The target is a thioredoxin from Methanomicrobiales, a member of a family of small proteins that exchange disulfide bonds. The site consists mostly of loops, together with nearby helical residues.

Target sequence: MAVKVISFYQEGCMGCEEQTPILREAEKDLGIKIEEIDAVKNPEYIKKYNLRVTPTTIVFDGDEVRERMEGLVHREDLEAAIRRHLTEPLPR

The starting design is a helical minibinder of 92 residues: SYDRIIYKLFRKASRELKKIYKRMKRYLVKGGDFLELQQPFNRLFKKYARRLYRYMKRRGISYRAFKRAQRKLRRLMFKEFLKYILEIDRLR

Here is the predicted structure of the unmutated complex.
Amino acid sequence: MAVKVISFYQEGCMGCEEQTPILREAEKDLGIKIEEIDAVKNPEYIKKYNLRVTPTTIVFDGDEVRERMEGLVHREDLEAAIRRHLTEPLPR
Amino acid sequence: SYDRIIYKLFRKASRELKKIYKRMKRYLVKGGDFLELQQPFNRLFKKYARRLYRYMKRRGISYRAFKRAQRKLRRLMFKEFLKYILEIDRLR
């Protein structure tokens, strides 16, 4: 499975605070890890992924961007986006 | 639902957001960092969220109802904010 999920945030971002618990729920539901990266402290990613707002959550398949979710994304939409790129069904 | 006050405040916020967009458009089109636009947006949202809170508190409306109204105001403002970001990005 080559799916990787990164959520980019910045300090003081109100949508970012709401996003974090949603990310943790999605990890639990899907059995995956979702990395959170501070975009300001890691500015190389701003240009690389054309980060325009935070939070921005990106689903990767290998090195290729498959999903790009700008702004607060709710659990159902987040999990659906990730599930579209999983290669095997997850156990329930 | 508190749609009447939410849309009244959104219309006022929308006019200010357009001014911010016009002021920063040229800088952003020339390769400026979109994340610099987030701080003015957050300040504007906080300004109108406070007005919404005061309006609802004066009327004895529950904090839970306020939070729901605040989320709707944020969603409306973010949608318009993202519209401006996408417009600039097409010009780059």

Every structure and outcome described here comes from computation, and none from measurement. At the start, the binder's second and third helices face the target, reaching Met14 and Glu18 on one side of the site and the loop bearing Arg52, Val53 and Thr54 on the other. Each mutant is made from the best design so far and compared with it.

The first mutant, F34D+I85Q, replaces two hydrophobic binder residues, Phe34 in helix 2 and Ile85 in helix 3, that both rest against target Arg52. It scores far below the starting design, and the model cannot place it reliably on the target. Arginine offers a hydrocarbon stem as well as a charge, and polar replacements may cover that stem poorly, though the effects of the two edits cannot be separated.

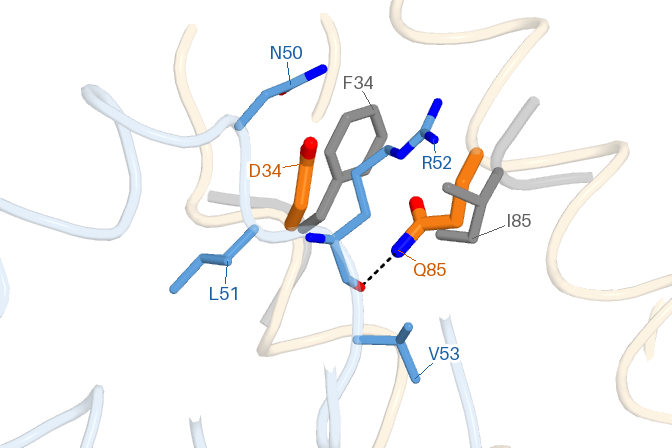
F34D+I85Q near target Leu51, Arg52 and Val53, with old side chains in gray, new ones in orange and target residues in blue. The close-ups each come from a single predicted structure, whose polar contacts are dashed; the text follows the consensus of the predictions, so the two can differ.

Q38L+F45Y alters helix 2, where Gln38 hydrogen-bonds to the backbone of target Thr54 and Phe45 lies against target Met14. The pair is predicted to be very harmful, and no dependable binding arrangement emerges. A leucine side chain cannot make the hydrogen bond, while tyrosine brings a hydroxyl to a nonpolar contact. Either could account for the loss.

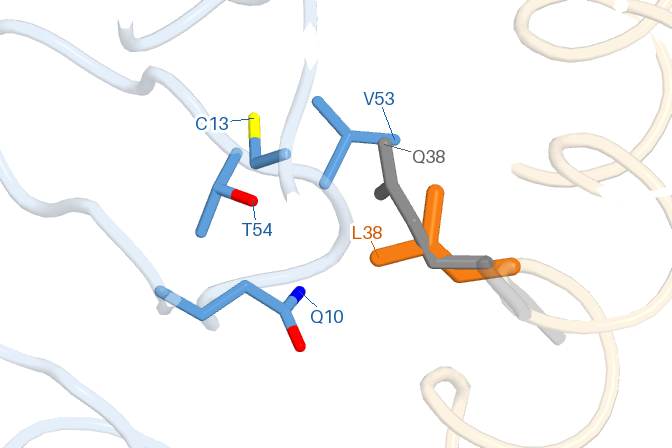
Q38L, overlaid on the earlier design's pose, with target Gln10, Cys13, Val53 and Thr54.

In K46R+D89E, both edits preserve charge. Binder Lys46 touches target Met14, and binder Asp89 forms a salt bridge with target Arg52. By the model, this mutant is far less likely to bind, and its position on the target is uncertain. Both replacements are longer than the originals, so altered reach may matter, but there are no reliable contacts to confirm this.

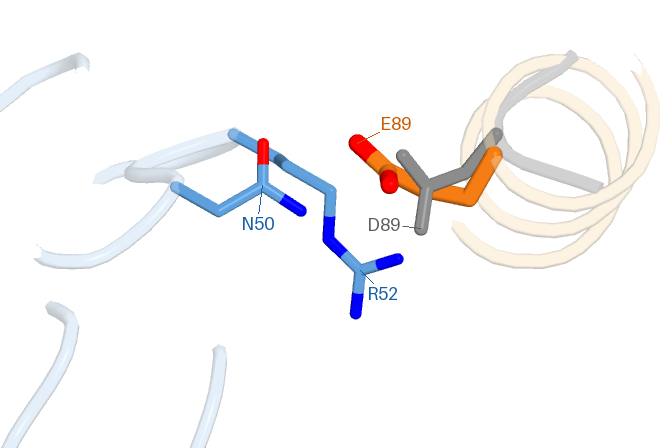
D89E, superimposed on the earlier design's pose, beside target Asn50 and Arg52.

F45G+K46F moves an aromatic ring one step along helix 2, changing neighbors that both contact target Met14. The combination is computed to be strongly unfavorable and yields no trustworthy complex. Glycine removes a packing surface and tends to destabilize helices, and a ring at the next position, pointing in a different direction, may be unable to compensate.

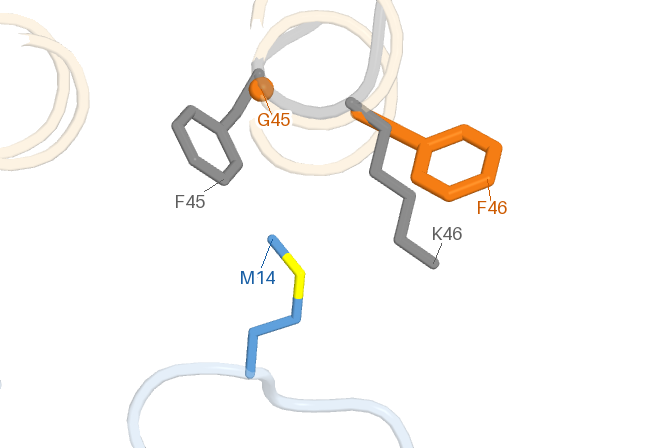
F45G+K46F, laid onto the earlier design's pose, with target Met14.

Q38S+L86Y shortens the binder side chain that bonds to the backbone of target Thr54 and enlarges Leu86, a helix 3 residue that only grazes target Arg52. The mutant scores below the starting design, with no well-defined placement. Serine may be too short to reach the backbone, or tyrosine may crowd the arginine.

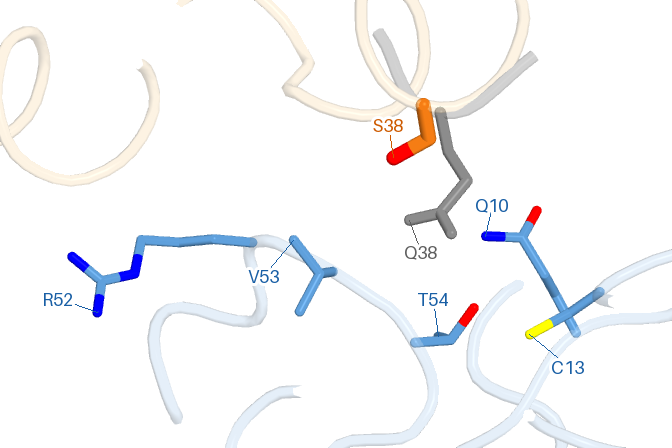
Q38S, overlaid on the earlier design's pose, among target Gln10, Cys13, Val53 and Thr54.

The single edit L82M changes a helix 3 leucine that makes only marginal contact with target Glu70. It is predicted to be very helpful, and this mutant becomes the best design so far. Met82 packs against target Val53, while binder Leu35 loses contact with target Arg52 and binder Phe78 with target Glu70. The flexible, unbranched methionine probably reaches a nonpolar surface that leucine fits less closely.

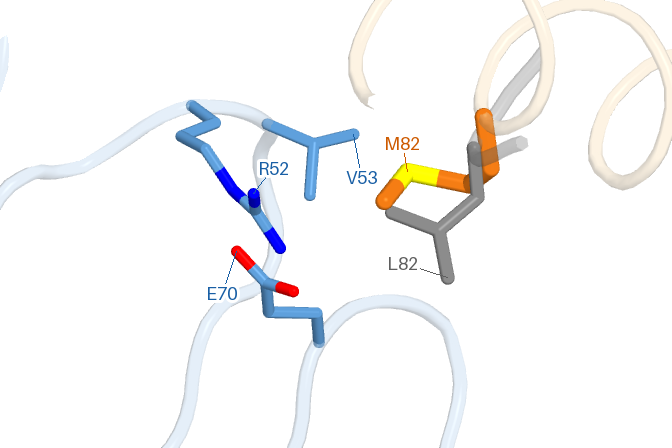
L82M with target Arg52, Val53 and Glu70.

With Met82 carried forward, F34D+M82V edits the binder residues lying against target Arg52 and Val53, respectively. This pair is expected to hurt greatly, and the model finds no convincing way to dock the mutant. Valine may fall short of Val53. F34D has now appeared in two heavily penalized mutants, which casts suspicion on a charge at position 34 without isolating its effect.

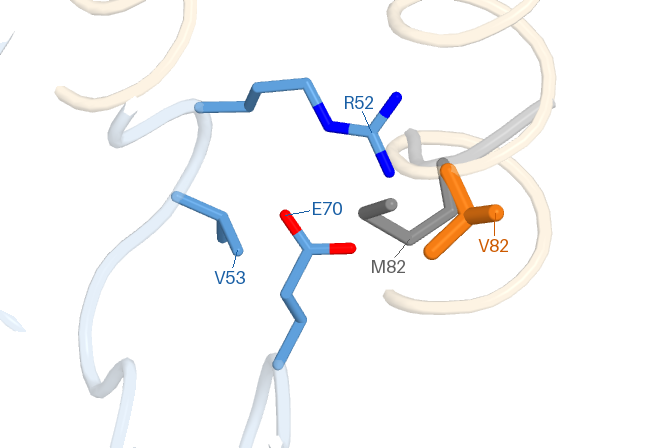
M82V, superimposed on the earlier design's pose, with target Arg52, Val53 and Glu70.

R74Y+L86D makes two changes in helix 3. Binder Arg74 forms a salt bridge with target Glu18, whereas Leu86 scarcely reaches target Arg52. The mutant scores far above the best design so far, and both edits are kept. Tyr74 lies over target Met14 and Gly15 and hydrogen-bonds to the Gly15 backbone, while Asp86 forms a salt bridge with Arg52. Elsewhere, binder Arg71 takes over the pairing with Glu18, and binder Asn42 and Gln70 gain contacts with target Gly12 and Met14, respectively. Glycine leaves the backbone accessible to a flat ring, and aspartate complements arginine, so either edit or both could supply the gain.

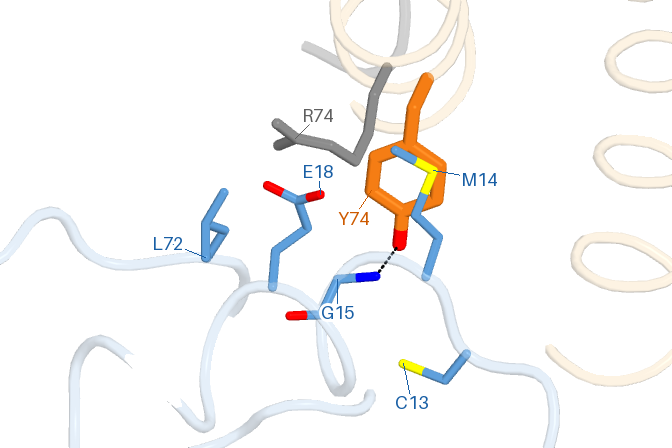
R74Y near target Met14, Gly15 and Glu18.

L35P puts proline early in helix 2, replacing a leucine that contacts target Ile46, Val53 and Thr54. The edit is computed to be unfavorable. Pro35 touches target Val40 instead, and binder Phe34 picks up target Ile46, Leu51 and Val53. Meanwhile, binder Asp33 loses Ile46, and Gln70 and Tyr74 lose target Met14. These scattered changes suggest that leucine helps seat the whole binder.

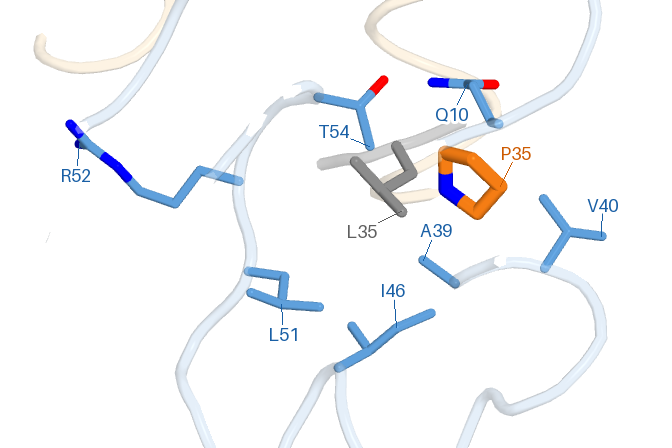
L35P among target Val40, Ile46, Leu51 and Thr54.

D33I+Y74V replaces the binder loop residue Asp33, which touches target Ile46, and the tyrosine covering target Met14 and Gly15. The model rates this mutant much less likely to bind. Ile33 makes no consistent target contact, and Val74 meets target Leu72 in place of the tyrosine's partners. Binder Leu35 also parts from target Thr54, and Gln70 from Met14. Losing the ring and its backbone hydrogen bond is a plausible cause, although D33I may contribute.

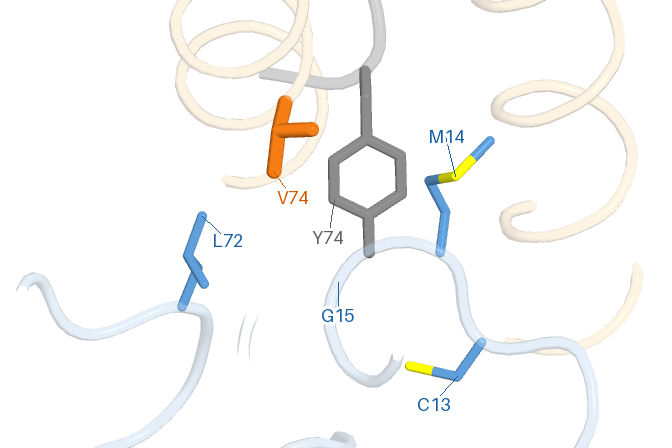
Y74V with target Cys13, Met14, Gly15 and Leu72.

K46R+M82L changes binder Lys46, which now sits against target Gly12, and restores leucine where Met82 contacts target Val53. The pair is predicted to be harmless but offers no clear gain, so it is not kept. Arg46 hydrogen-bonds to the Gly12 backbone, while Leu82 only brushes target Arg52, Val53 and Glu70. The new bond may offset looser packing, or methionine may matter less once Tyr74 and Asp86 are present.

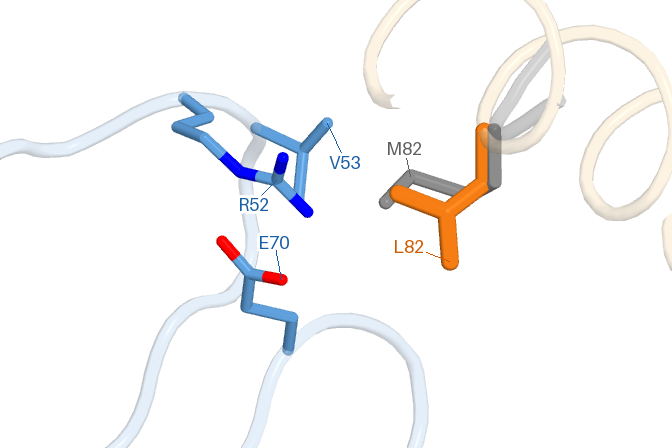
M82L beside target Arg52, Val53 and Glu70.

D33N removes the charge from the binder loop residue next to target Ile46. The mutant scores about level with the best design so far, which retains aspartate. Asn33 preserves the contact, suggesting that a similarly shaped side chain serves here whether charged or neutral.

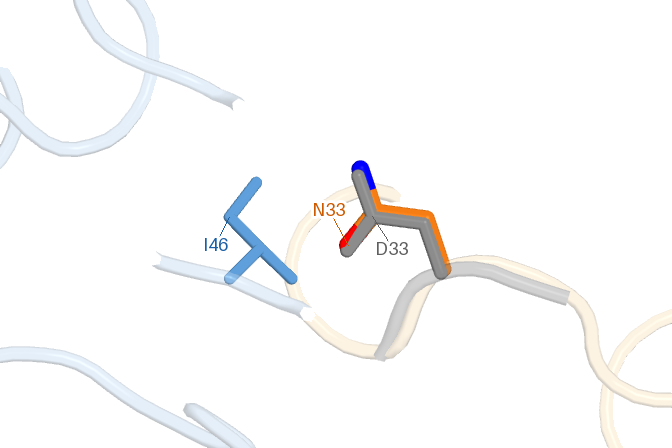
D33N next to target Ile46.

I85V trims one carbon from a helix 3 side chain resting on target Arg52. It is expected neither to help nor to hurt, and isoleucine stays. Val85 still meets the arginine, so the smaller branched side chain apparently provides enough nonpolar surface.

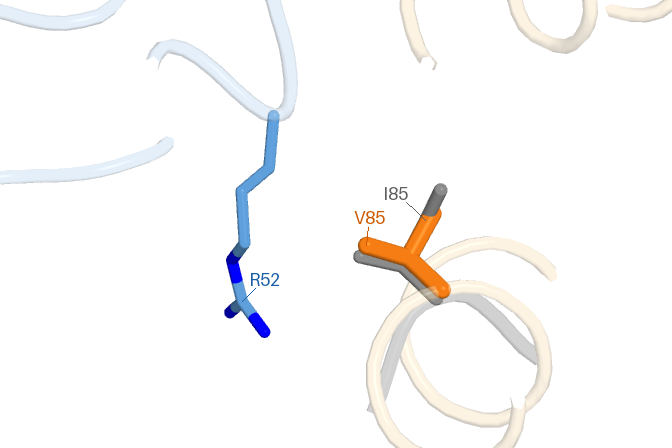
I85V with target Arg52.

Q38F+F81L adds a ring in helix 2 and removes one in helix 3. In the best design so far, Gln38 hydrogen-bonds to target Gln10 and Thr54, including the latter's backbone, and packs against Val53 and Thr54. Binder Phe81 also contacts Val53. The mutant scores far below that design. Phe38 touches target Gln10, Cys13, Val53 and Thr54 without the hydrogen bonds, and Leu81 hardly reaches Val53. Contacts also shift at binder Leu35, Asn42 and Lys46. Unsatisfied polar groups and thinner coverage of Val53 are both plausible costs.

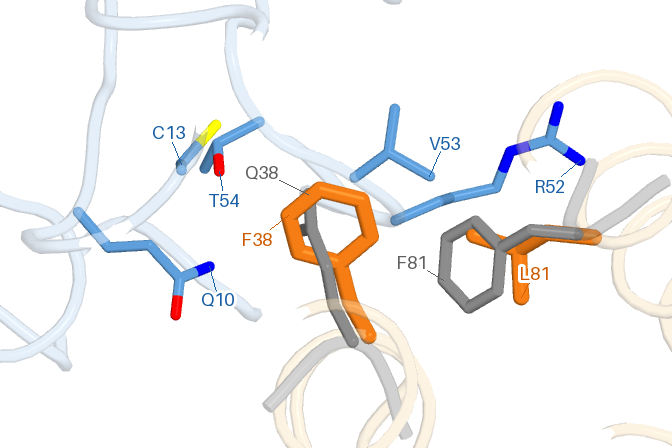
Q38F+F81L among target Gln10, Cys13, Val53 and Thr54.

Q70L substitutes a hydrophobic residue for the helix 3 glutamine that touches target Met14. The change is computed to be roughly neutral and is not carried forward. Leu70 keeps the same partner, which suggests that this contact does not depend on the amide.

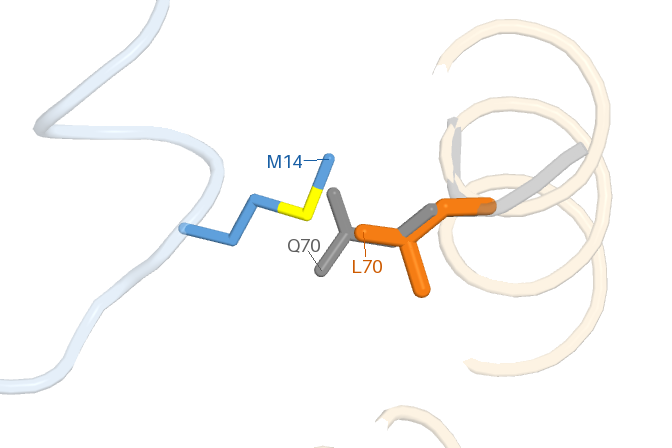
Q70L beside target Met14.

L17F+F34P combines an edit in helix 1, where Leu17 has no persistent target contact, with replacement of the ring lying on target Arg52. Together they are predicted to be harmless, and the best design so far is unchanged. Phe17 likewise makes no steady contact and Pro34 still meets Arg52, although binder Gln38 loses its packing against target Thr54. Proline is nonpolar and often fits at the start of a helix, which may explain why it can stand in for phenylalanine here.

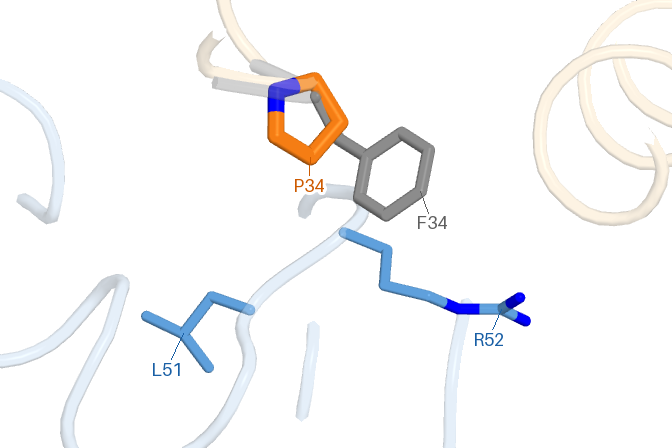
F34P near target Leu51 and Arg52.

N42H+D86N enlarges binder Asn42, which lies against target Gly12 and Cys13, and neutralizes Asp86, a salt-bridge partner of target Arg52. By the model, the mutant is less likely to bind. His42 contacts target Gln10 and Cys13 but leaves Gly12, and Asn86 holds Arg52 through a hydrogen bond. The cost could come from the lost charge pairing, the bulkier ring, or both.

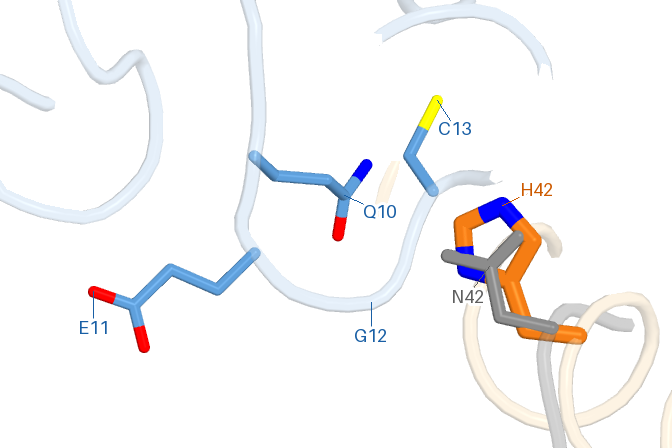
N42H with target Gln10, Glu11, Gly12 and Cys13.

The best design overall carries R74Y+L82M+L86D, scores far above the start and has a confidently predicted interface.

Final sequence: SYDRIIYKLFRKASRELKKIYKRMKRYLVKGGDFLELQQPFNRLFKKYARRLYRYMKRRGISYRAFKRAQRKLYRLMFKEFMKYIDEIDRLR

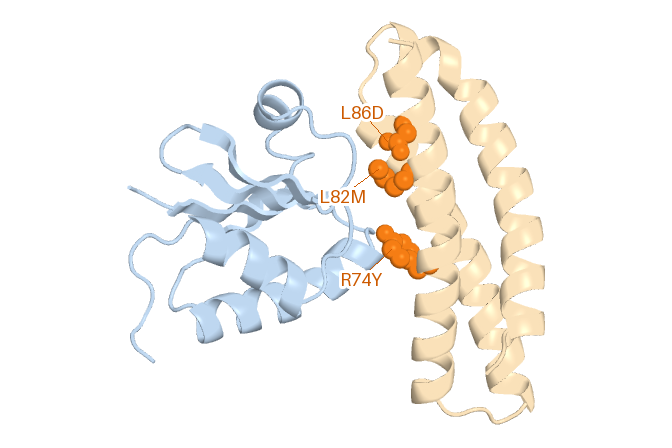
The final complex, with the target in pale blue, the binder in pale orange and the side chains changed by R74Y+L82M+L86D as orange spheres.

The predictions favor a binder that surrounds the target's Arg52 to Thr54 loop with matching chemistry. Target Val53 takes hydrophobic side chains with sufficient reach, supplied by binder Leu35, Phe78, Phe81 and Met82. Target Arg52 takes nonpolar packing from binder positions 34 and 85 and negative charge from Asp86 and Asp89. At binder position 38, glutamine provides the length and the amide to hydrogen-bond with target Gln10 and Thr54. Across the site, target Gly12 to Gly15 are best matched by a compact Asn42 and the rings of Phe45 and Tyr74, with the tyrosine also bonding to the backbone and binder Arg71 pairing with nearby target Glu18.

The model tolerates asparagine at binder position 33, proline at 34, leucine at 70 and valine at 85, but disfavors proline at 35. Paired edits, whose individual effects remain uncertain, also argue against aspartate at 34, replacing Gln38, shrinking the rings at 45, 74 or 81, and removing the charge at 86.